The starting design is a 75-residue minibinder with a short strand and three helices. Its target is FabZ, the beta-hydroxyacyl-(acyl-carrier-protein) dehydratase of Helicobacter.

Starting design: SQSARLESDDDDPEADARVRARLRDDLLMLGRVAAATRDPRNIERLIQLIEAVLPGFGPEHQRILRREIARLRRQ

Target: MTMDILEIQEYLENRYPFLMIDSILEGEAGKYMVARKNLSINEWYFVGHFPDNPLMPGALQLEAMFNTAALCVMTMPNMKGKKSVISRISNAVFHTSALPGDVLSVRADLLSYKRGVGECKASISCESKCISQVDLTLVIPQDLITLK

Computed backbone of the complex, before any changes:
């Protein structure tokens, strides 16, 4: 499936400045998503991050990976309109910098979804280089049924 | 190349320490941005992100980040 930014905004409540993906290039609900982030010299954070050395902040890389992982869950049947909450980030690795002019590929794979808890792997790449990667735990509070 | 962040099998403790400090500073910067939007949803979103990464930090970083969470909640 593909999604433009208006379609993404129907599924995610995240907005500027914490919606960090521009479109979905391909994906399958409940399985994986591949998003695009165009990294322009005009990104608001480059004014201070860093003078003479513009680099995308690692914290916003995490946000982009979360946005993409959330779409794996939120595009499943009967999920639209629910909230997604990042619960845990682990095994985060920042390999190389994301720079102005880069077209970032943000991939998330949903490994499991059970009773409101999703486990994902996500990564950011640009062409031949791996930028960063993470393991994510997502929670959909409205689906946290207390069945043991 | 850039170093690992928040644990892993990275064998360079100095690079790990720099990456953790940078991520902390990123989150503090985003706290100021979230507060400036005056949108409670942005503030809540950032608090959630900070809480999600908090276990990957040592005690000193955690204290700093918990103080930022408290500041954001007062917004």
């Amino acid at each position: 499936m593909t999604m433009d930014i208006l379609e993404i905004q129907e599924y995610l409540e995240n907005r500027y400045p914490f919606l960090m993906i521009d479109s979905i290039l391909e994906g399958e609900a409940g399985k994986y998503m591949v998003a695009r982030k165009n990294l322009s010299i005009n990104e608001w954070y480059f004014v201070g991050h860093f003078p003479d050395n513009p680099l995308m902040p690692g914290a916003l890389q995490l946000e982009a990976m979360f946005n993409t992982a959330a779409l794996c869950v939120m595009t499943m049947p009967n999920m639209k309109g629910k909230k997604s909450v990042i619960s845990r980030i682990s095994n985060a690795v920042f390999h190389t910098s994301a720079l102005p002019g880069d077209v970032l590929s943000v991939r998330a794979d949903l490994l499991s979804y059970k009773r409101g808890v999703g486990e994902c792997k996500a990564s950011i790449s640009c062409e031949s280089k791996c930028i960063s990667q993470v393991d994510l735990t997502l929670v959909i509070p409205q689906d946290l049924i207390t069945l043991k | 190349s850039q170093s690992a962040r928040l644990e892993s099998d990275d064998d360079d403790p100095e690079a790990d320490a720099r990456v953790r400090a940078r991520l902390r500073d990123d989150l503090l910067m985003l706290g100021r941005v979230a507060a400036a939007t005056r949108d409670p949803r942005n503030i809540e979103r950032l608090i959630q992100l900070i809480e999600a990464v908090l276990p990957g930090f040592g005690p000193e970083h955690q204290r700093i980040l918990r103080r930022e969470i408290a500041r954001l909640r007062r917004q």

The binder's strand pairs with the target's backbone at Ala92. Along helix 1, Leu23, Leu27 and Leu30 gather around the target's Ala59, while the binder's Asp26 hydrogen-bonds to the target's His49. Helix 2 runs from the target's Phe18 to its strand at Val85 through Ile89. Nothing here was measured: structures and binding effects alike are computational predictions.

Each variant is built on the current lead, the best design so far, and compared with it. Changes always refer to binder residues.

Problem: What does L27D do in helix 1?

Solution: It causes a large predicted loss. Leu27 rests against the target's Ala59, whereas the aspartate variant cannot be placed reliably. Burying a charge against a methyl group is probably costly.

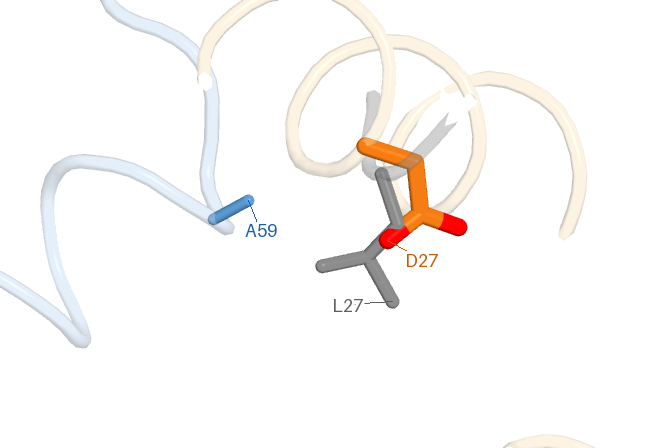
L27D near the target's Ala59, overlaid on the earlier pose, with the old side chain gray, the new one orange and the target residue blue. These views use one predicted model apiece and draw its polar contacts as dashes; the discussion ignores those that don't recur across predictions.

Problem: How about L27Q at the same position?

Solution: Computed binding goes down sharply. Giving up the leucine against the target's Ala59 again leaves no dependable pose. Glutamine is neutral, which suggests that polarity is unwelcome here even without charge.

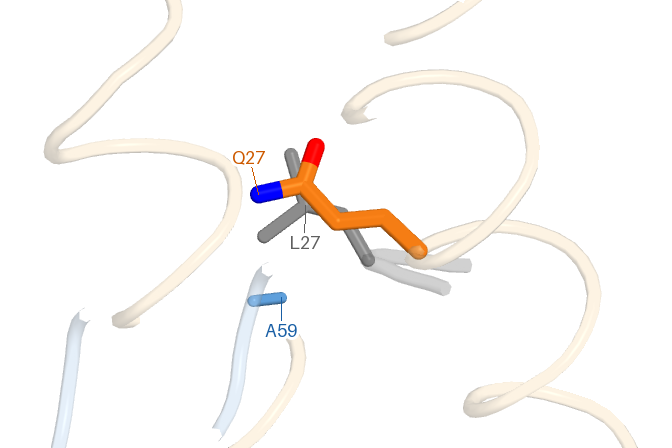
L27Q beside the target's Ala59.

Problem: What follows from S8L, in the loop after the strand?

Solution: Predicted binding is about the same. Ser8 only grazes the target's Val93, and leucine finds no lasting partner for its added hydrophobic surface. The starting design remains the current lead.

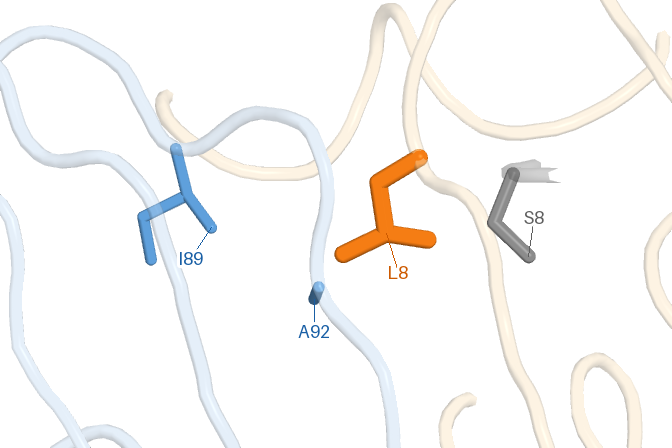
S8L with the target's Ile89 and Ala92, the old binder overlaid on the new pose.

Problem: What is the effect of Q62E in helix 3?

Solution: The predicted effect is positive, and this variant becomes the current lead. Neither glutamine nor glutamate keeps in contact with the target, so the contacts do not explain the gain.

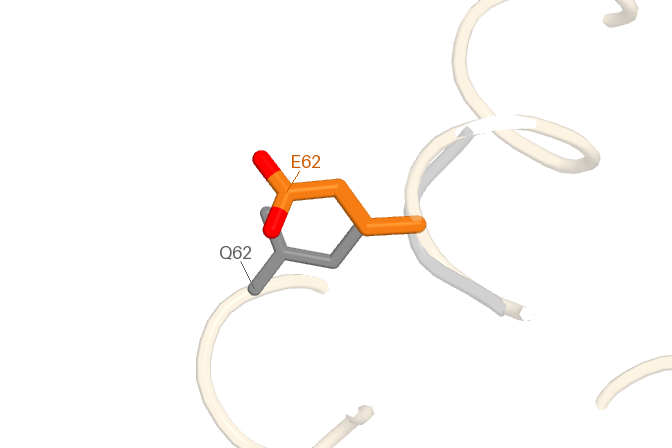
Q62E, with no target residue near enough to draw.

Problem: How does L23S fare in helix 1?

Solution: It is a far poorer predicted binder. Leu23 covers the target's Gly58, Ala59 and Leu62, and with serine the binder's placement becomes uncertain. A small hydroxyl-bearing side chain probably cannot replace that nonpolar packing.

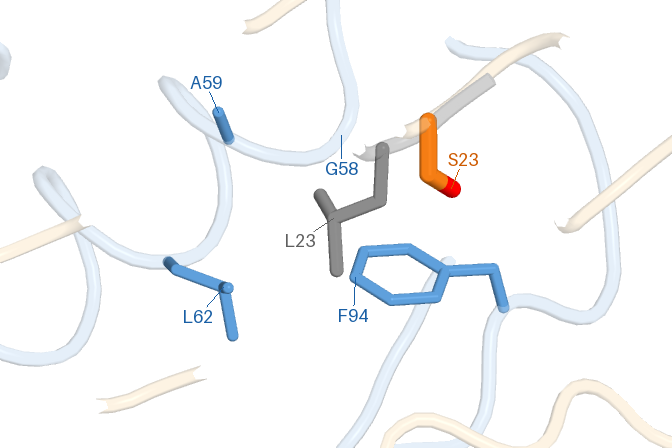
L23S among the target's Gly58, Ala59, Leu62 and Phe94.

Problem: What about R22Q, one residue earlier?

Solution: Computed binding holds roughly level, and the change is not kept. Arg22 brushes the target's Phe50 and Leu55, while glutamine settles against Phe50. The binder's Arg45 also gains a hydrogen bond to the backbone of the target's Ser84. The charge at position 22 appears dispensable.

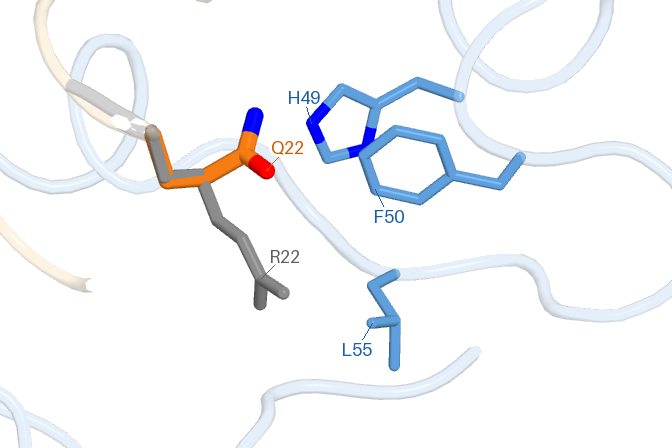
R22Q near the target's His49, Phe50 and Leu55.

Problem: What does E7M do in the strand?

Solution: The prediction hardly moves, so Glu7 stays. In both the current lead and the variant, this position forms backbone hydrogen bonds with the target's Ala92 and Phe94. Methionine offers the same backbone groups, which likely explains the indifference.

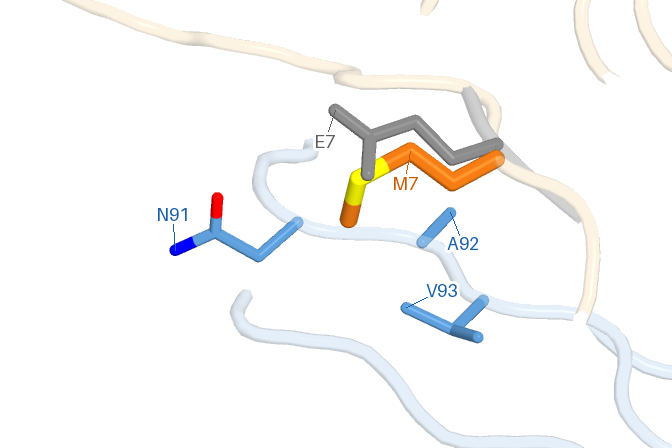
E7M alongside the target's Asn91, Ala92 and Val93.

Problem: How does helix 1 respond to L27F?

Solution: There is a predicted gain, and Phe27 joins the current lead. Like leucine, it lies against the target's Ala59. Nearby, the binder's Leu23 trades the target's Leu62 for Phe94, and the binder's Met29 reaches the target's Pro57. The larger ring plausibly fills the space more fully while keeping it nonpolar.

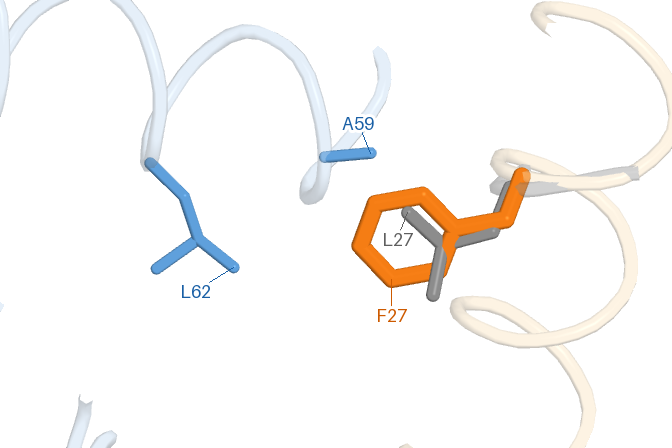
L27F beside the target's Ala59 and Leu62.

Problem: What happens with E7D in the strand and D26E in helix 1 together?

Solution: Computed binding goes up, and both changes are carried forward. Asp7 retains the backbone bonds to the target's Ala92 and Phe94 but stops touching Val93. Glu26 preserves the hydrogen bonds to the target's His49 and the backbone of Gly58 and Ala59, at a helix start well suited to a carboxylate. It now leans on His49 and Pro57 instead of Pro57 and Ala59.

The binder's Asp9 exchanges a hydrogen bond to the target's His95 for backbone pairing with Phe94, and the binder's Met29 leaves the target's Pro57. Longer strand pairing or glutamate's reach may help, but neither change can be credited alone.

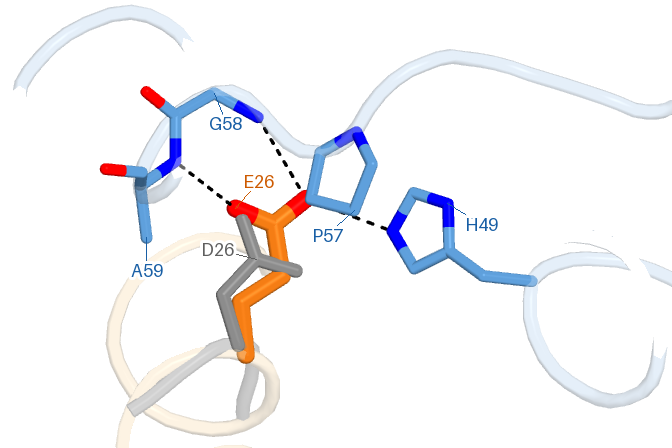
D26E with the target's His49, Pro57, Gly58 and Ala59.

Problem: What comes of L23Q in helix 1?

Solution: The predicted effect is strongly negative. Leucine sits on the target's Gly58, Ala59 and Phe94, but glutamine holds none of them. The binder shifts, and its Arg5 and Asp7 lose their strand pairing. Together with serine, this points to a need for a hydrophobic side chain.

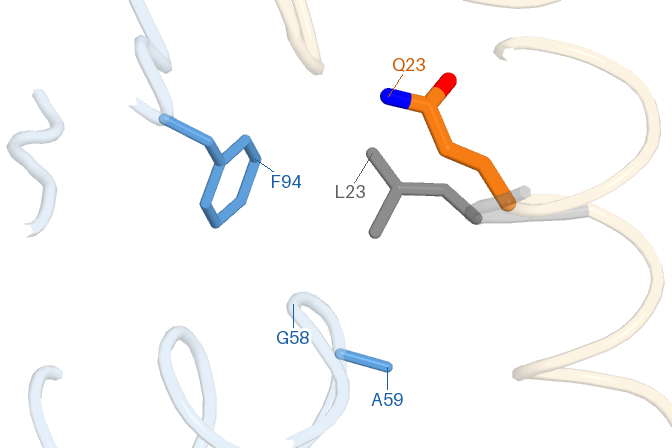
L23Q near the target's Gly58, Ala59 and Phe94.

Problem: How does R45V play out in helix 2?

Solution: The variant scores far below the current lead. Arg45 lies against the target's Glu13 and Asn14, forming a salt bridge with Glu13. Valine instead meets the target's Pro17 and Phe18, in a shifted pose that loses backbone bonds at binder positions 5, 7 and 9. Arginine's length, charge or both probably help position the binder.

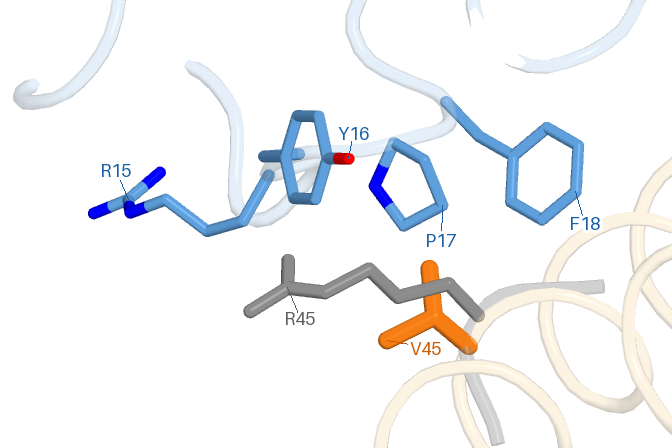
R45V with the target's Arg15, Tyr16, Pro17 and Phe18, the old binder overlaid on the new pose.

Problem: What if D9L, in the loop after the strand, is combined with V53F in helix 2?

Solution: The pair brings a large predicted loss. Asp9 bonds to the backbone of the target's Phe94 and touches His95, whereas leucine does neither. Val53 contacts only the target's Ile89, and phenylalanine adds Leu62, Glu63, Phe66 and Ile86. Yet the binder moves, picking up helix 1 contacts while its strand comes unpaired. The ring may wedge it out of place, though the two changes cannot be separated.

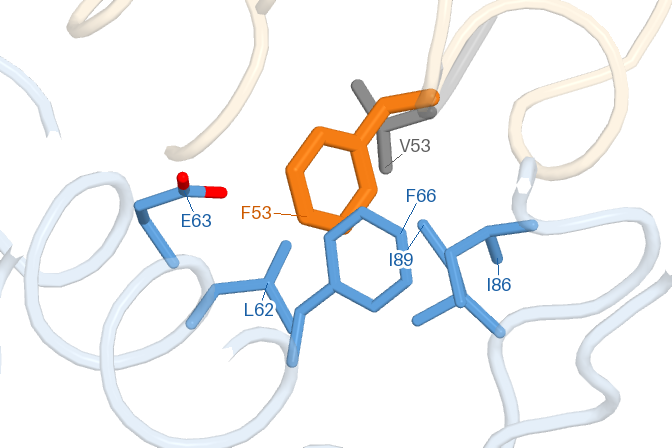
V53F among the target's Leu62, Glu63, Phe66, Ile86 and Ile89, with the old binder superimposed on the new pose.

Problem: Where does F27Q, in helix 1, leave the design?

Solution: Computed binding goes down steeply. Phenylalanine presses on the target's Ala59, which glutamine only skims. The binder's Arg45 also switches its salt bridge from the target's Glu13 to Glu63. As with the earlier polar replacements, lost hydrophobic packing is the likely cause.

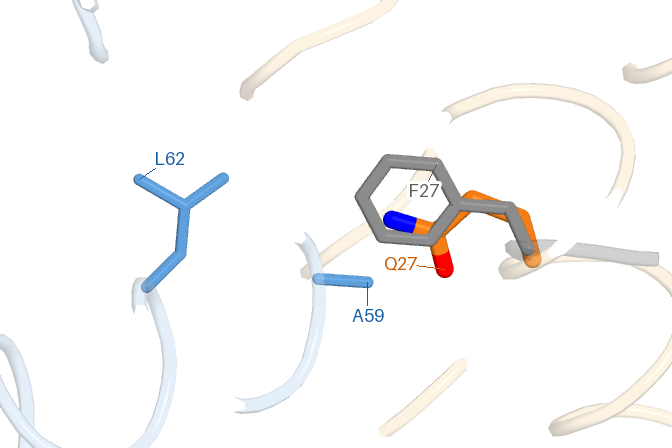
F27Q beside the target's Ala59 and Leu62.

Problem: What does L49G do in helix 2?

Solution: It makes a much poorer predicted binder. Leu49 has only glancing contact with the target's Ala59, Leu62, Glu63, Ile86 and Ile89. With glycine, the binder adopts a different pose, just brushing the target's Phe18 and Glu63 at this position. Leucine may support the surrounding packing, while glycine could leave a cavity and loosen the helix.

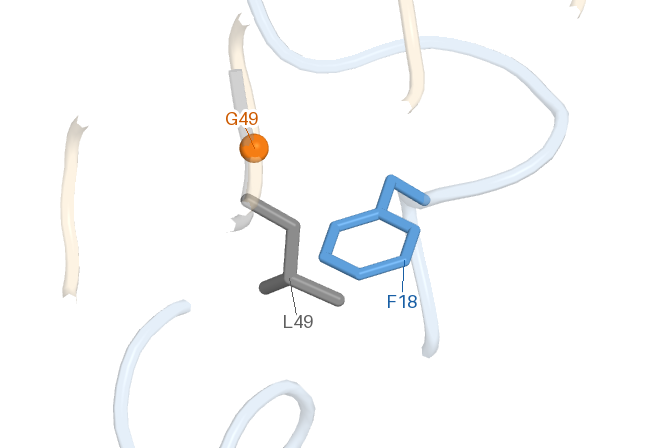
L49G near the target's Phe18, the old binder overlaid on the new pose.

Problem: How do Q2E and A4I fare together in the N-terminal loop?

Solution: Predicted binding is essentially unchanged, and neither is kept. Position 2 swaps a hydrogen bond to the target's Asn91 for contact with Arg88 and Ser90. Position 4 leaves the target's Ser90 and lightly meets Ala92 and Phe94. The binder's Ser3 and Arg5 gain backbone bonds as Asp7 and Asp9 lose some, suggesting that the strand can slide into a comparable pairing.

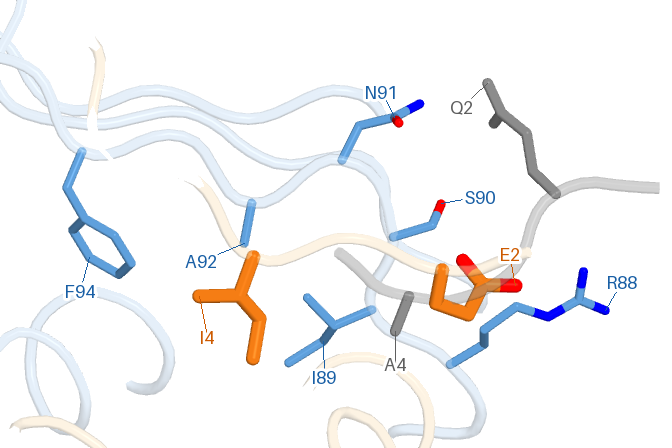
Q2E and A4I along the target's Arg88 through Ala92 and Phe94, with the old binder superimposed on the new pose.

Problem: What is the result of A52S in helix 2?

Solution: It is a predicted loss. Ala52 nestles against the target's Ile86 through Ile89 and forms a backbone hydrogen bond with Ile89. Serine bonds to the backbone of Ile86 instead, the pose shifts, and the binder's Asp7 and Asp9 lose their pairing. This snug spot seems to accommodate a hydroxyl poorly.

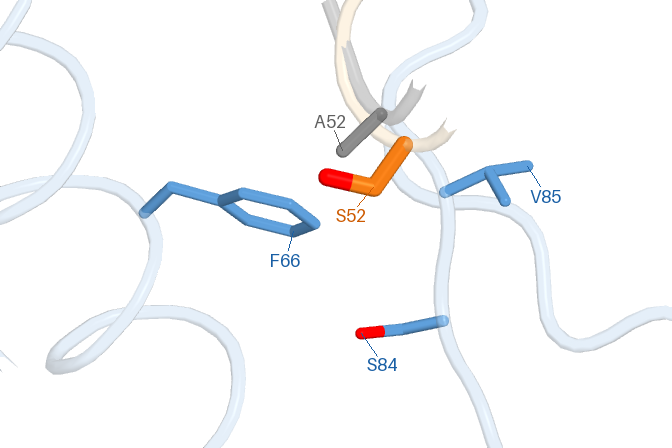
A52S with the target's Phe66, Ser84 and Val85, the old binder overlaid on the new pose.

Problem: How does helix 2 respond to L49Y?

Solution: The variant scores far below the current lead. In place of leucine's light contacts, tyrosine presses against the target's Phe18 and Glu63 and hydrogen-bonds to the backbone of Ala59 and Glu63. The binder shifts, gaining helix 1 contacts but losing strand pairing at its Arg5 and Asp7. Since glycine also fares badly, the position appears to suit a medium-sized nonpolar residue.

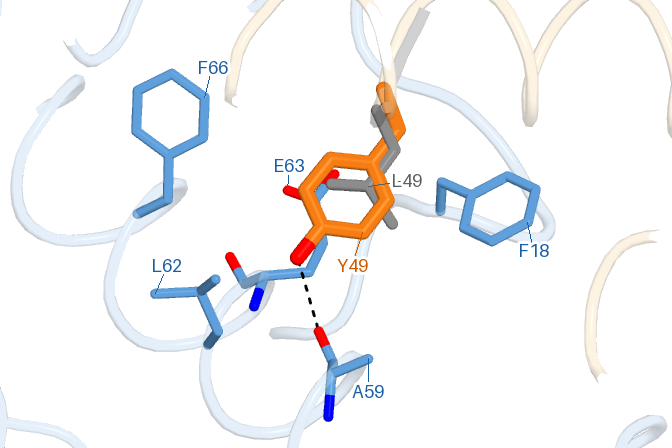
L49Y among the target's Phe18, Ala59, Leu62, Glu63 and Phe66, with the old binder superimposed on the new pose.

Problem: What follows from S8Y, in the loop after the strand?

Solution: Computed binding stays about level, so Ser8 remains. Serine grazes the target's Val93 and Phe94, while tyrosine makes no stable contact. The binder's Asp9 lets go of the target's Phe94 and His95, suggesting that this end of the pairing contributes little.

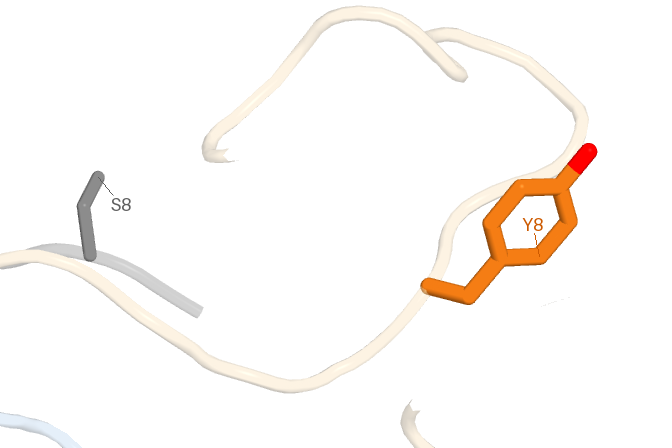
S8Y with the old binder overlaid on the new pose and no target residue near enough to draw.

The best design overall carries E7D, D26E, L27F and Q62E, and it is a far better predicted binder than the start, with a confidently modelled interface.

Final design: SQSARLDSDDDDPEADARVRARLRDEFLMLGRVAAATRDPRNIERLIQLIEAVLPGFGPEHERILRREIARLRRQ

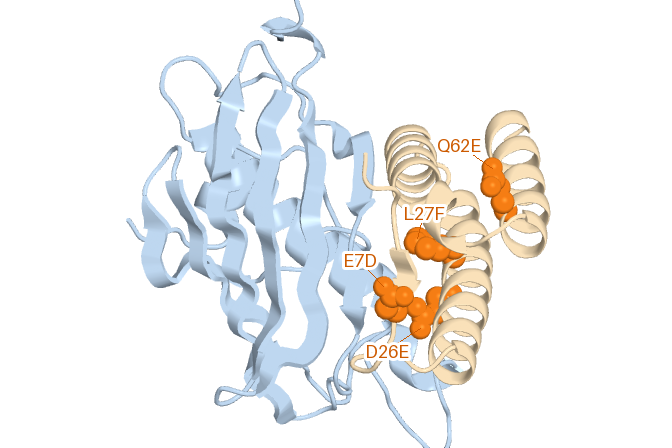
The final complex, with the target pale blue, the binder pale orange and the side chains that differ from the start as orange spheres.

The predictions favor a binder that covers the target's surface around Ala59 with hydrophobic side chains: leucine at 23 and phenylalanine, ahead of leucine, at 27. Every polar replacement tried at these positions brings a large predicted loss. Between them, a carboxylate at 26 meets the target's His49 and the backbone of Gly58 and Ala59, with glutamate favored in combination with the binder's Asp7. The binder's Met29, Leu30, Val33 and Ala34 extend the nonpolar face over the target's Trp44 and Phe18, though no variant tests them.

On helix 2, the predictions favor a long, positive arginine at 45, a medium-sized leucine at 49 and a small alanine at 52. Away from the interface, Glu62 helps for reasons the contacts do not reveal.

The binder's strand pairs through its backbone with the target's Ala92 and Phe94. Binder positions 2, 4, 7 and 8 tolerate the changes tried, as does 22 in helix 1. The predictions argue against adding bulk that moves the binder: Tyr49, and Phe53 combined with Leu9, each add local contacts, yet the strand pairing is lost and computed binding falls sharply.